The starting design was an antibody Fv modelled against a bacterial catechol 2,3-dioxygenase, with its heavy chain on a strand and the adjoining loop and its light chain on a neighbouring helix. All structures here were predicted, and each verdict on binding came from scoring those models, not from experiment.

Target sequence: MSANVRYIVANVDDAIAFYSRTLGFNVDMHPAPGFAALSKGDLKLYLNQPGAGGAGQTMPDGAVPSPGGWNRIQLQVDDLERMVAKLKRENASFRNDIVQGQGGKQILLQDPSGNLIELFEPAR

Starting Fv, numbered sequentially along each chain: VH: EVQLVQSGAEVKKPGASVKVSCKASGYNILKWAIHWVRQAPGQGLEWIGGISPFLGDAIYRRKFQGRVTMTADTSTSTVYMELSSLRSEDTAVYYCARDNIGYLLYWGQGTLVTVSS VL: DVQVTQSPSSLSASVGDRVTITCRSSQSLRRYLNVYSLSWYLHKPGKAPQLLIYEASNRASGVPDRFSGSGSGTDFTLTISSLQPEDFATYYCMQYLKGLYTFGQGTKVEIK

The two are predicted to dock like this:
């Protein structure tokens, strides 16, 4: 059994540009405007727009799948401060500042729809 | 290598239908959409619509809505475009092309459809 | 719908000439990170269209260096720096914003 991550995004083409150009994901599949499958290493990331396919359908109680929330993918980085400086020069959006702890350093990067990506540098 | 091979030329009378096939090889057709584009004599390129073999869904240009149907047979790696209620203005070379993140990189060889009485 | 208009509709040129073709869209083709949803194609009678430029400025694999694309927003240009005999053809821009595709009306480049 394998696992994949699915993010709901407002616009799949904008998300493709962000994940591929900014974070180095590959686009494995883009068979329709409202869906794409991306990868980085072993991580598979599926992108769906609201209303697109089964994953984008309105819930029985009327709730519409939407971006956001606090659950996120974590990407390990070698030098967090350098990467954050680079991303800020590229006008990337962050939810907070670098947080330091015993396990390492982290920051919350936002995709174009406001979904979170955690950038994490483990302690040595 | 990616290849798209289309069915042969067709001659039809007004009011009939035509079904053109596009057989894909060199990739998994579930991964990318196929679009149809035509060129009538003396005219430019015209996008007709596109199909996702993965979803079985198609999007058609409004001009063709109601007259065009696109389908896919994943077991044979083939997509089809059927155009009904043919008119003389539908005389054209019809191309299939594979979508590659919004731009059309691979093209079939074209199928001439002639509508004449 | 997004419309695109090419200029000129035709031109005559000699081998070695610099040729410039413009494409203007009815709305901005700019996407996130300044990705532009515009491509350029070459089409000769009896042959399938051939992709030249994608994302406004990226040359497709195998396309000679004499072909270049530029522009932003609503205004885009295809340039052929030194026209070759095989470049006499009709050229099309195509917008692909929002999953609906529109070709320009074409620009026929003819031998002078």
């Amino acid at each position: 059994m394998s696992a994949n991550v699915r993010y709901i995004v407002a616009n799949v083409d904008d998300a493709i540009a962000f994940y591929s150009r900014t974070l180095g994901f590959n686009v494995d599949m883009h068979p329709a405007p409202g869906f794409a499958a991306l990868s980085k290493g072993d991580l598979k990331l599926y992108l769906n727009q609201p209303g697109a396919g089964g994953a984008g359908q309105t819930m029985p109680d009327g709730a519409v799948p939407s971006p956001g929330g606090w659950n996120r993918i974590q990407l390990q980085v070698d030098d967090l401060e350098r990467m954050v400086a680079k991303l800020k020069r590229e006008n990337a959006s962050f939810r907070n500042d670098i947080v330091q702890g015993q396990g390492g350093k982290q920051i919350l990067l936002q995709d174009p729809s406001g979904n979170l990506i955690e950038l994490f540098e483990p302690a040595r | 290598e990616v290849q798209l091979v289309q069915s042969g030329a067709e001659v039809k009378k007004p009011g009939a239908s035509v079904k053109v096939s596009c057989k894909a090889s060199g990739y998994n057709i579930l991964k990318w959409a196929i679009h149809w584009v035509r060129q009538a004599p003396g005219q430019g390129l015209e996008w007709i619509g596109g199909i996702s073999p993965f979803l079985g869904d198609a999007i058609y240009r409004r001009k063709f809505q109601g007259r065009v149907t696109m389908t896919a047979d994943t077991s044979t790696s083939t997509v089809y475009m059927e155009l009904s209620s043919l008119r003389s203005e539908d005389t054209a070379v019809y191309y299939c092309a594979r979508d590659n993140i919004g731009y059309l990189l691979y093209w079939g060889q074209g199928t001439l459809v002639t509508v004449s009485s | 719908d997004v419309q695109v208009t090419q200029s000129p509709s035709s031109l005559s040129a000699s081998v070695g000439d610099r040729v410039t073709i413009t494409c203007r869209s009815s709305q901005s083709l700019r996407r996130y990170l300044n990705v532009y949803s515009l491509s350029w194609y070459l089409h000769k009678p009896g042959k399938a269209p051939q992709l030249l430029i994608y994302e406004a400025s990226n040359r497709a694999s195998g396309v000679p260096d004499r072909f270049s694309g530029s522009g932003s927003g609503t205004d885009f240009t295809l340039t052929i720096s030194s026209l070759q005999p095989e470049d006499f053809a009709t050229y099309y821009c195509m917008q692909y914003l929002k999953g609906l595709y529109t070709f320009g009306q074409g620009t026929k480049v003819e031998i002078k």

Heavy-chain K31, W32, S52, F54, L55, I59 and I101 covered the target's V27 to F35 stretch. Light-chain Y32, L33 and V35 lay along the helix, while light-chain R31 and E55 formed salt bridges with target D13 and R21, respectively. This design was the first baseline.

The first variant combined heavy-chain K31Y and S52V with light-chain R31N and was a poorer predicted binder. The original residues had supplied hydrogen bonds to the backbone of target H30 and P31, plus the D13 salt bridge. The variant could not be placed reliably, and no single mutation could be blamed.

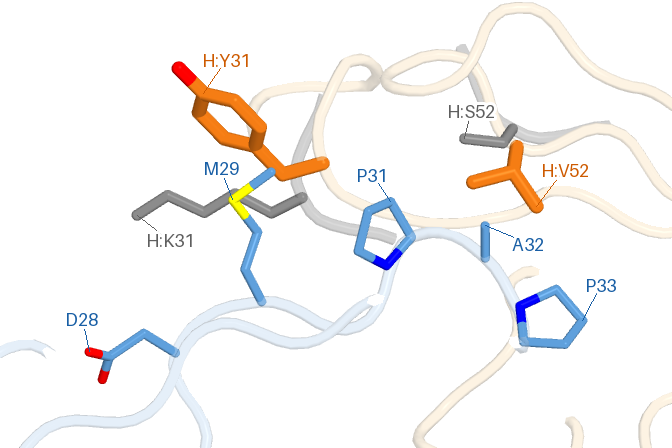
Heavy-chain K31Y and S52V overlaid on the earlier pose near target M29, P31 and A32, with old side chains gray, new ones orange and target residues blue. Throughout, dashed lines are the polar contacts of just the one model drawn; a bond that most other predictions lack is treated as absent in the text.

Heavy-chain K31Y alone left predicted affinity about the same and was not kept. Like lysine, tyrosine at this CDR-H1 position rested against target M29 and made a backbone-to-backbone hydrogen bond with H30. That bond needs no particular side chain, which may explain the tolerance.

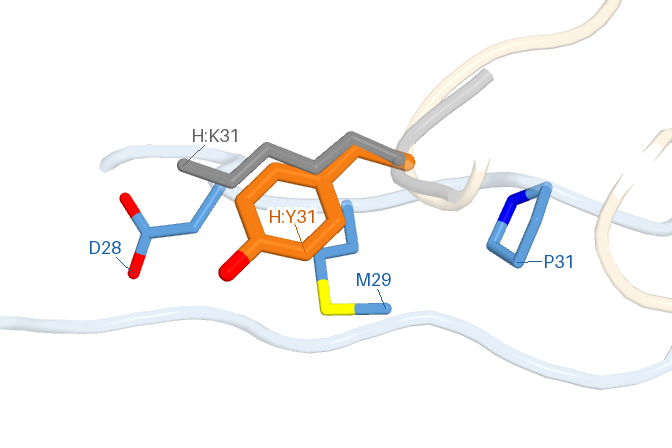
Heavy-chain K31Y beside target D28, M29 and P31.

Heavy-chain S52T, in CDR-H2, was inferior by the score. Serine had hydrogen-bonded to the backbone of target P31, and the threonine variant had no dependable pose. Threonine retains the hydroxyl, so its extra methyl group may have crowded the target loop.

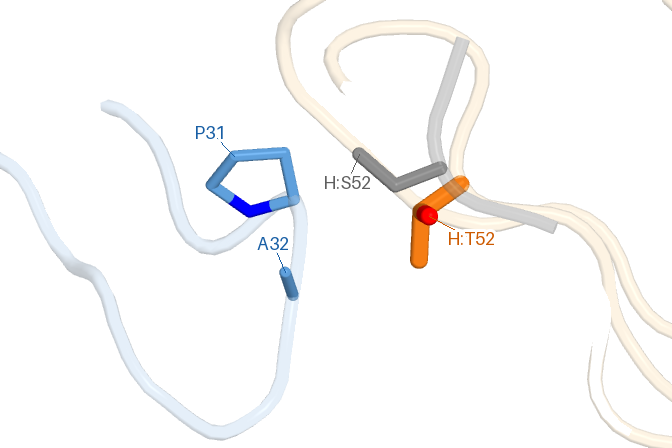
Heavy-chain S52T next to target P31 and A32.

With light-chain R31L, in CDR-L1, predicted affinity was higher, and this became the baseline. Leucine gave up the salt bridge but stayed against target D13. Light-chain Y96 also reached D13, and light-chain Y32 took over the contact with target A17 from its neighbour L33. An exposed salt bridge often contributes little because water competes for both charges, so the shorter side chain may have bought better packing cheaply.

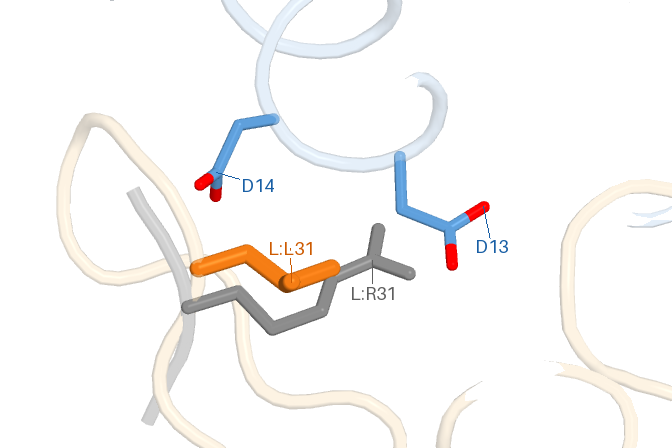
Light-chain R31L with target D13 and D14.

Pairing heavy-chain K31N with light-chain Y32G gave a far poorer predicted binder, with no trustworthy placement. The tyrosine had touched target D14, A17, F18 and P112. Losing its ring was a plausible cause, although this variant did not separate the two mutations.

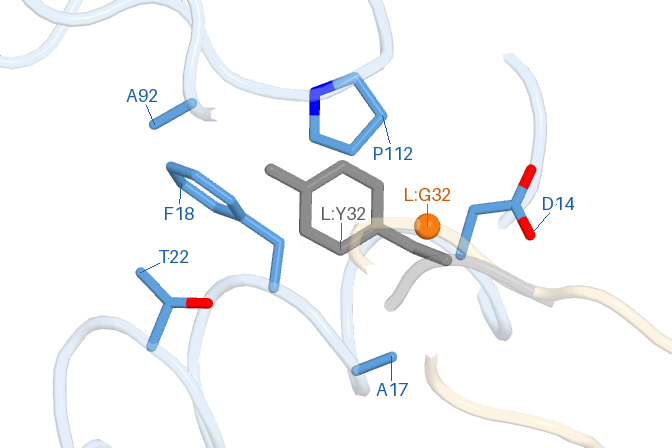
Light-chain Y32G among target D14, A17, F18 and P112.

Heavy-chain L30V and L55F together with light-chain Y32W were superior by the score, and all three entered the baseline. The tryptophan kept the backbone hydrogen bond to target D14 and the contacts with A17, F18 and P112. It stopped packing against D14 but reached A92 and hydrogen-bonded to T22. Heavy-chain F55 stayed on target A32 and picked up F35, which heavy-chain F54 released. Heavy-chain position 30 only grazed the target either way. The larger aromatics probably filled their sites better, but their shares of the gain were not isolated.

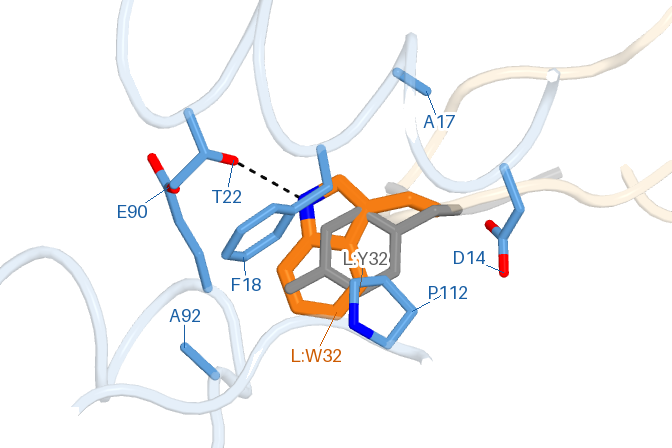
Light-chain Y32W with target A17, F18, T22, A92 and P112.

Predicted affinity was lower with light-chain W32G plus L33A. Glycine retained the backbone hydrogen bond to target D14 but none of the indole's contacts, and alanine lost the leucine's contact with target E90. Together they apparently left CDR-L1 too little surface to bury.

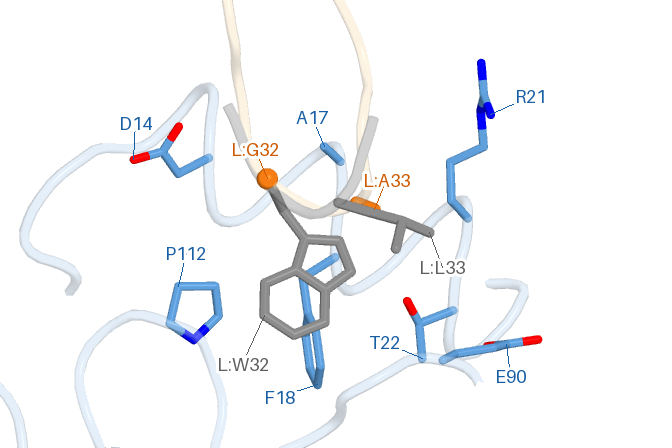
Light-chain W32G and L33A near target A17, F18, T22 and E90.

Light-chain L31R and W32Y, both returns to starting residues, made a poorer predicted binder. Arginine formed salt bridges with target D13 and D14 and a hydrogen bond with N11, while tyrosine lacked the tryptophan's hydrogen bonds and its contacts with A17 and A92. The added charge pairing seemingly could not make up for those losses.

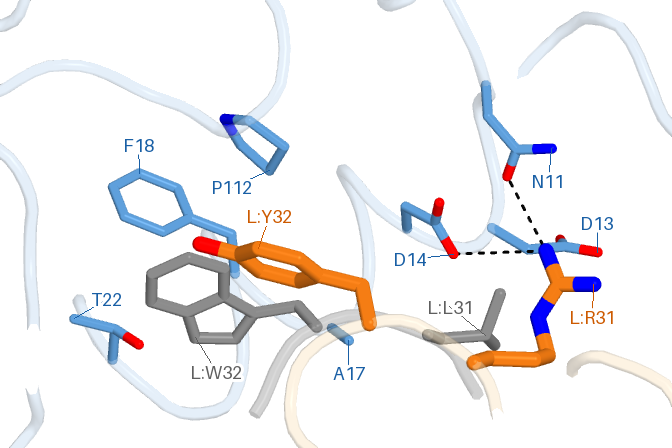
Light-chain L31R and W32Y with target N11, D13, D14, F18 and T22.

The variant carrying heavy-chain S52F and I101M was far inferior by the score. Phenylalanine lay against target P31, A32 and P33 but could not make serine's hydrogen bond. In CDR-H3, methionine kept the contact with target V27 and lost I16. Either change could have hurt, and touching more of the loop did not rescue the pair.

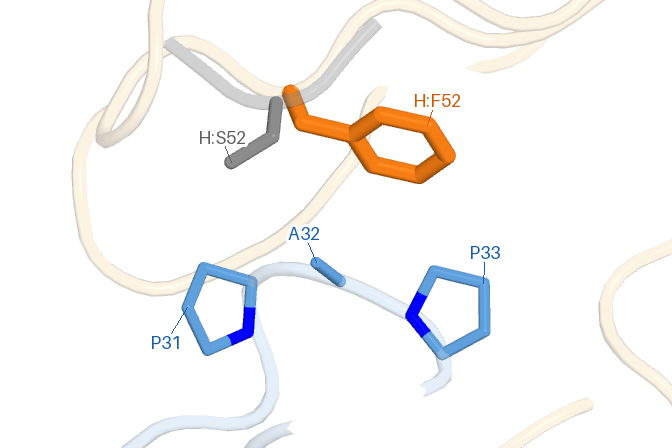
Heavy-chain S52F beside target P31, A32 and P33.

Heavy-chain S52E alone lowered predicted affinity sharply. No reliable pose emerged, but a long, charged side chain that cannot donate a hydrogen bond would be an awkward substitute against the backbone of target P31. Along with the valine, threonine and phenylalanine variants, this suggested a site suited to a very small hydrogen-bonding residue.

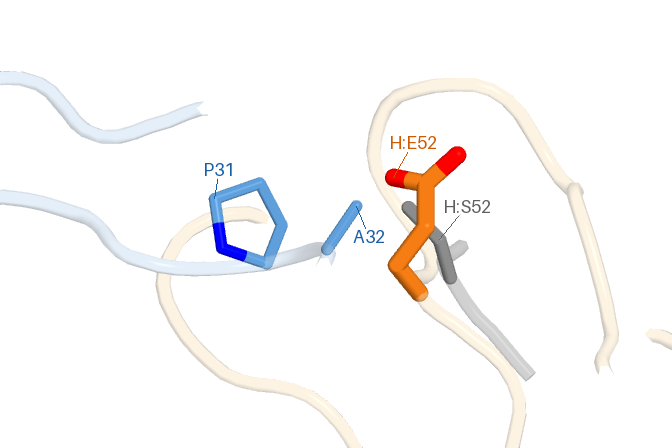
Heavy-chain S52E near target P31 and A32.

Light-chain L31F was a much poorer predicted binder. Leucine had sat against target D13 and D14, whereas the variant's placement was too uncertain to read contacts from. Hydrophobicity alone therefore seemed not to explain leucine's advantage over arginine, and a rigid ring may have been a poor fit.

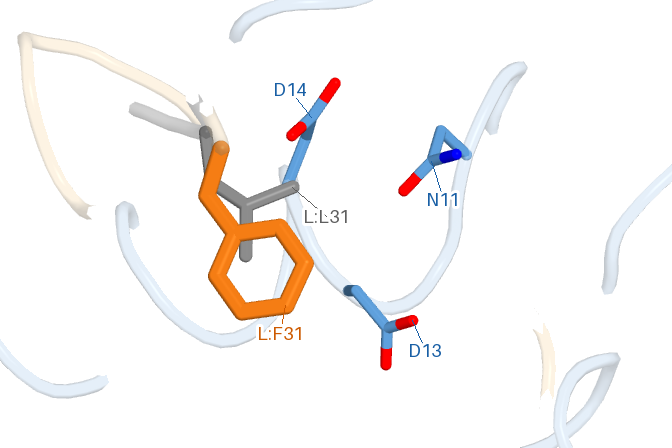
Light-chain L31F with target N11, D13 and D14.

By the score, light-chain W32G on its own was far inferior. Glycine only brushed target D14, A17 and F18, and the hydrogen bonds to D14 and T22 were gone. This isolated the tryptophan as a major predicted contributor. The drop was larger than when light-chain L33A accompanied it, perhaps because the D14 bond survived in that model.

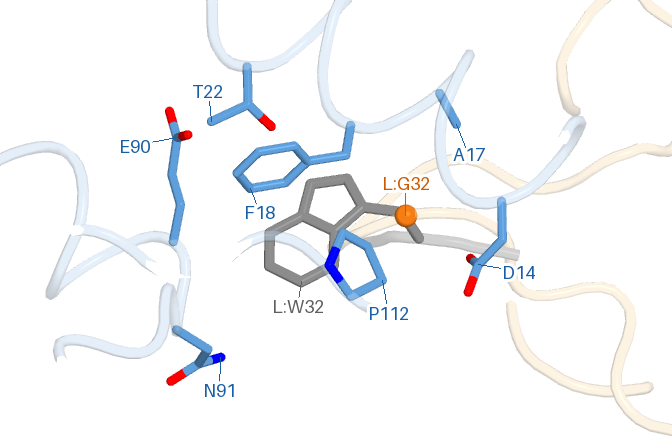
Light-chain W32G among target D14, A17, F18, T22 and P112.

Light-chain L33F with N58W scored level with the baseline, and neither was carried forward. Phenylalanine met target E90 as leucine had, and the CDR-L2 tryptophan leaned on target R21, which asparagine had hardly reached. The contacts did not explain why that addition brought no benefit.

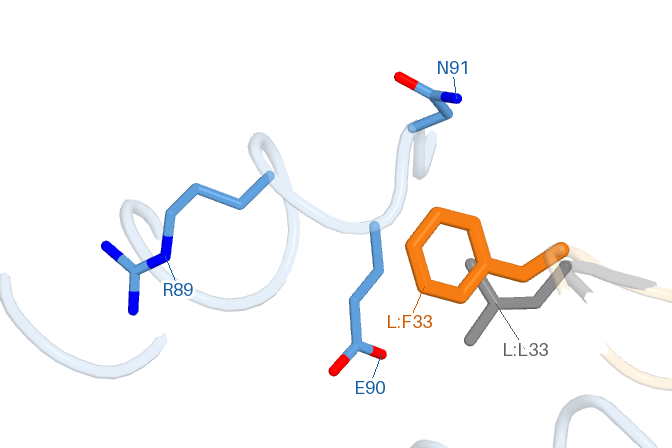
Light-chain L33F next to target R89, E90 and N91.

Heavy-chain V30L and G102W produced a better predicted binder, and both were kept. The CDR-H3 glycine had made no consistent contact, whereas tryptophan covered target D13, I16 and A17 and hydrogen-bonded to D13, while heavy-chain I101 let go of I16. An indole can bury nonpolar helix surface while offering its NH to an acceptor. Heavy-chain position 30 remained peripheral, so G102W was the likelier cause, though it was not tested alone.

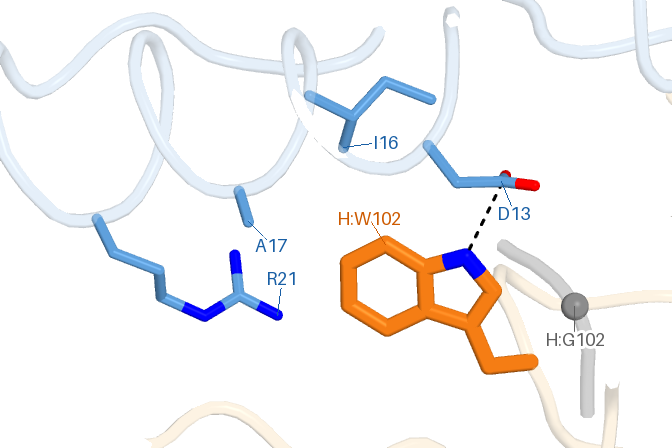
Heavy-chain G102W with target D13, I16, A17 and R21.

That variant was the best overall, a far better predicted binder than the start, with a confidently modelled interface. It differed from the start by heavy-chain L55F and G102W and light-chain R31L and Y32W.

Final Fv: VH: EVQLVQSGAEVKKPGASVKVSCKASGYNILKWAIHWVRQAPGQGLEWIGGISPFFGDAIYRRKFQGRVTMTADTSTSTVYMELSSLRSEDTAVYYCARDNIWYLLYWGQGTLVTVSS VL: DVQVTQSPSSLSASVGDRVTITCRSSQSLRLWLNVYSLSWYLHKPGKAPQLLIYEASNRASGVPDRFSGSGSGTDFTLTISSLQPEDFATYYCMQYLKGLYTFGQGTKVEIK

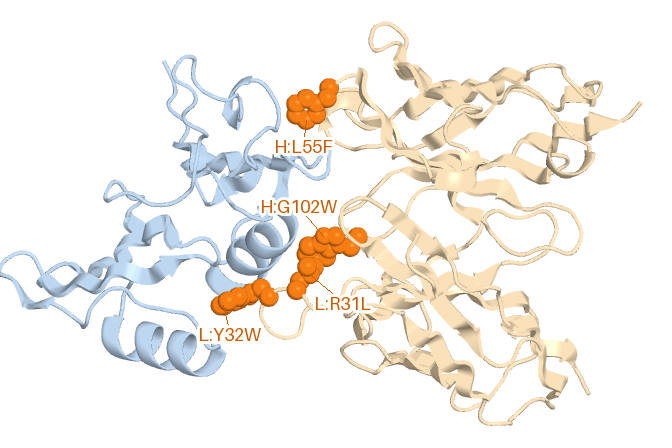
The whole final complex, with the target pale blue, the binder pale orange and side chains that differ from the start as orange spheres.

On the target's D13 to T22 helix, the predictions favored large aromatics that could also hydrogen-bond: tryptophan at light-chain 32 and probably at heavy-chain 102. Beside target D13, they preferred leucine at light-chain 31 to arginine or phenylalanine. On the target's P31 to F35 loop, they favored serine at heavy-chain 52, flanked by nonpolar heavy-chain F54, F55 and I59. The backbone bond from heavy-chain 31 held with lysine or tyrosine, and the salt bridge from light-chain E55 to target R21 persisted but was never tested. The changes to avoid, by these predictions, were enlarging heavy-chain 52, stripping the ring from light-chain 32, and trading well-fitted packing for extra salt bridges.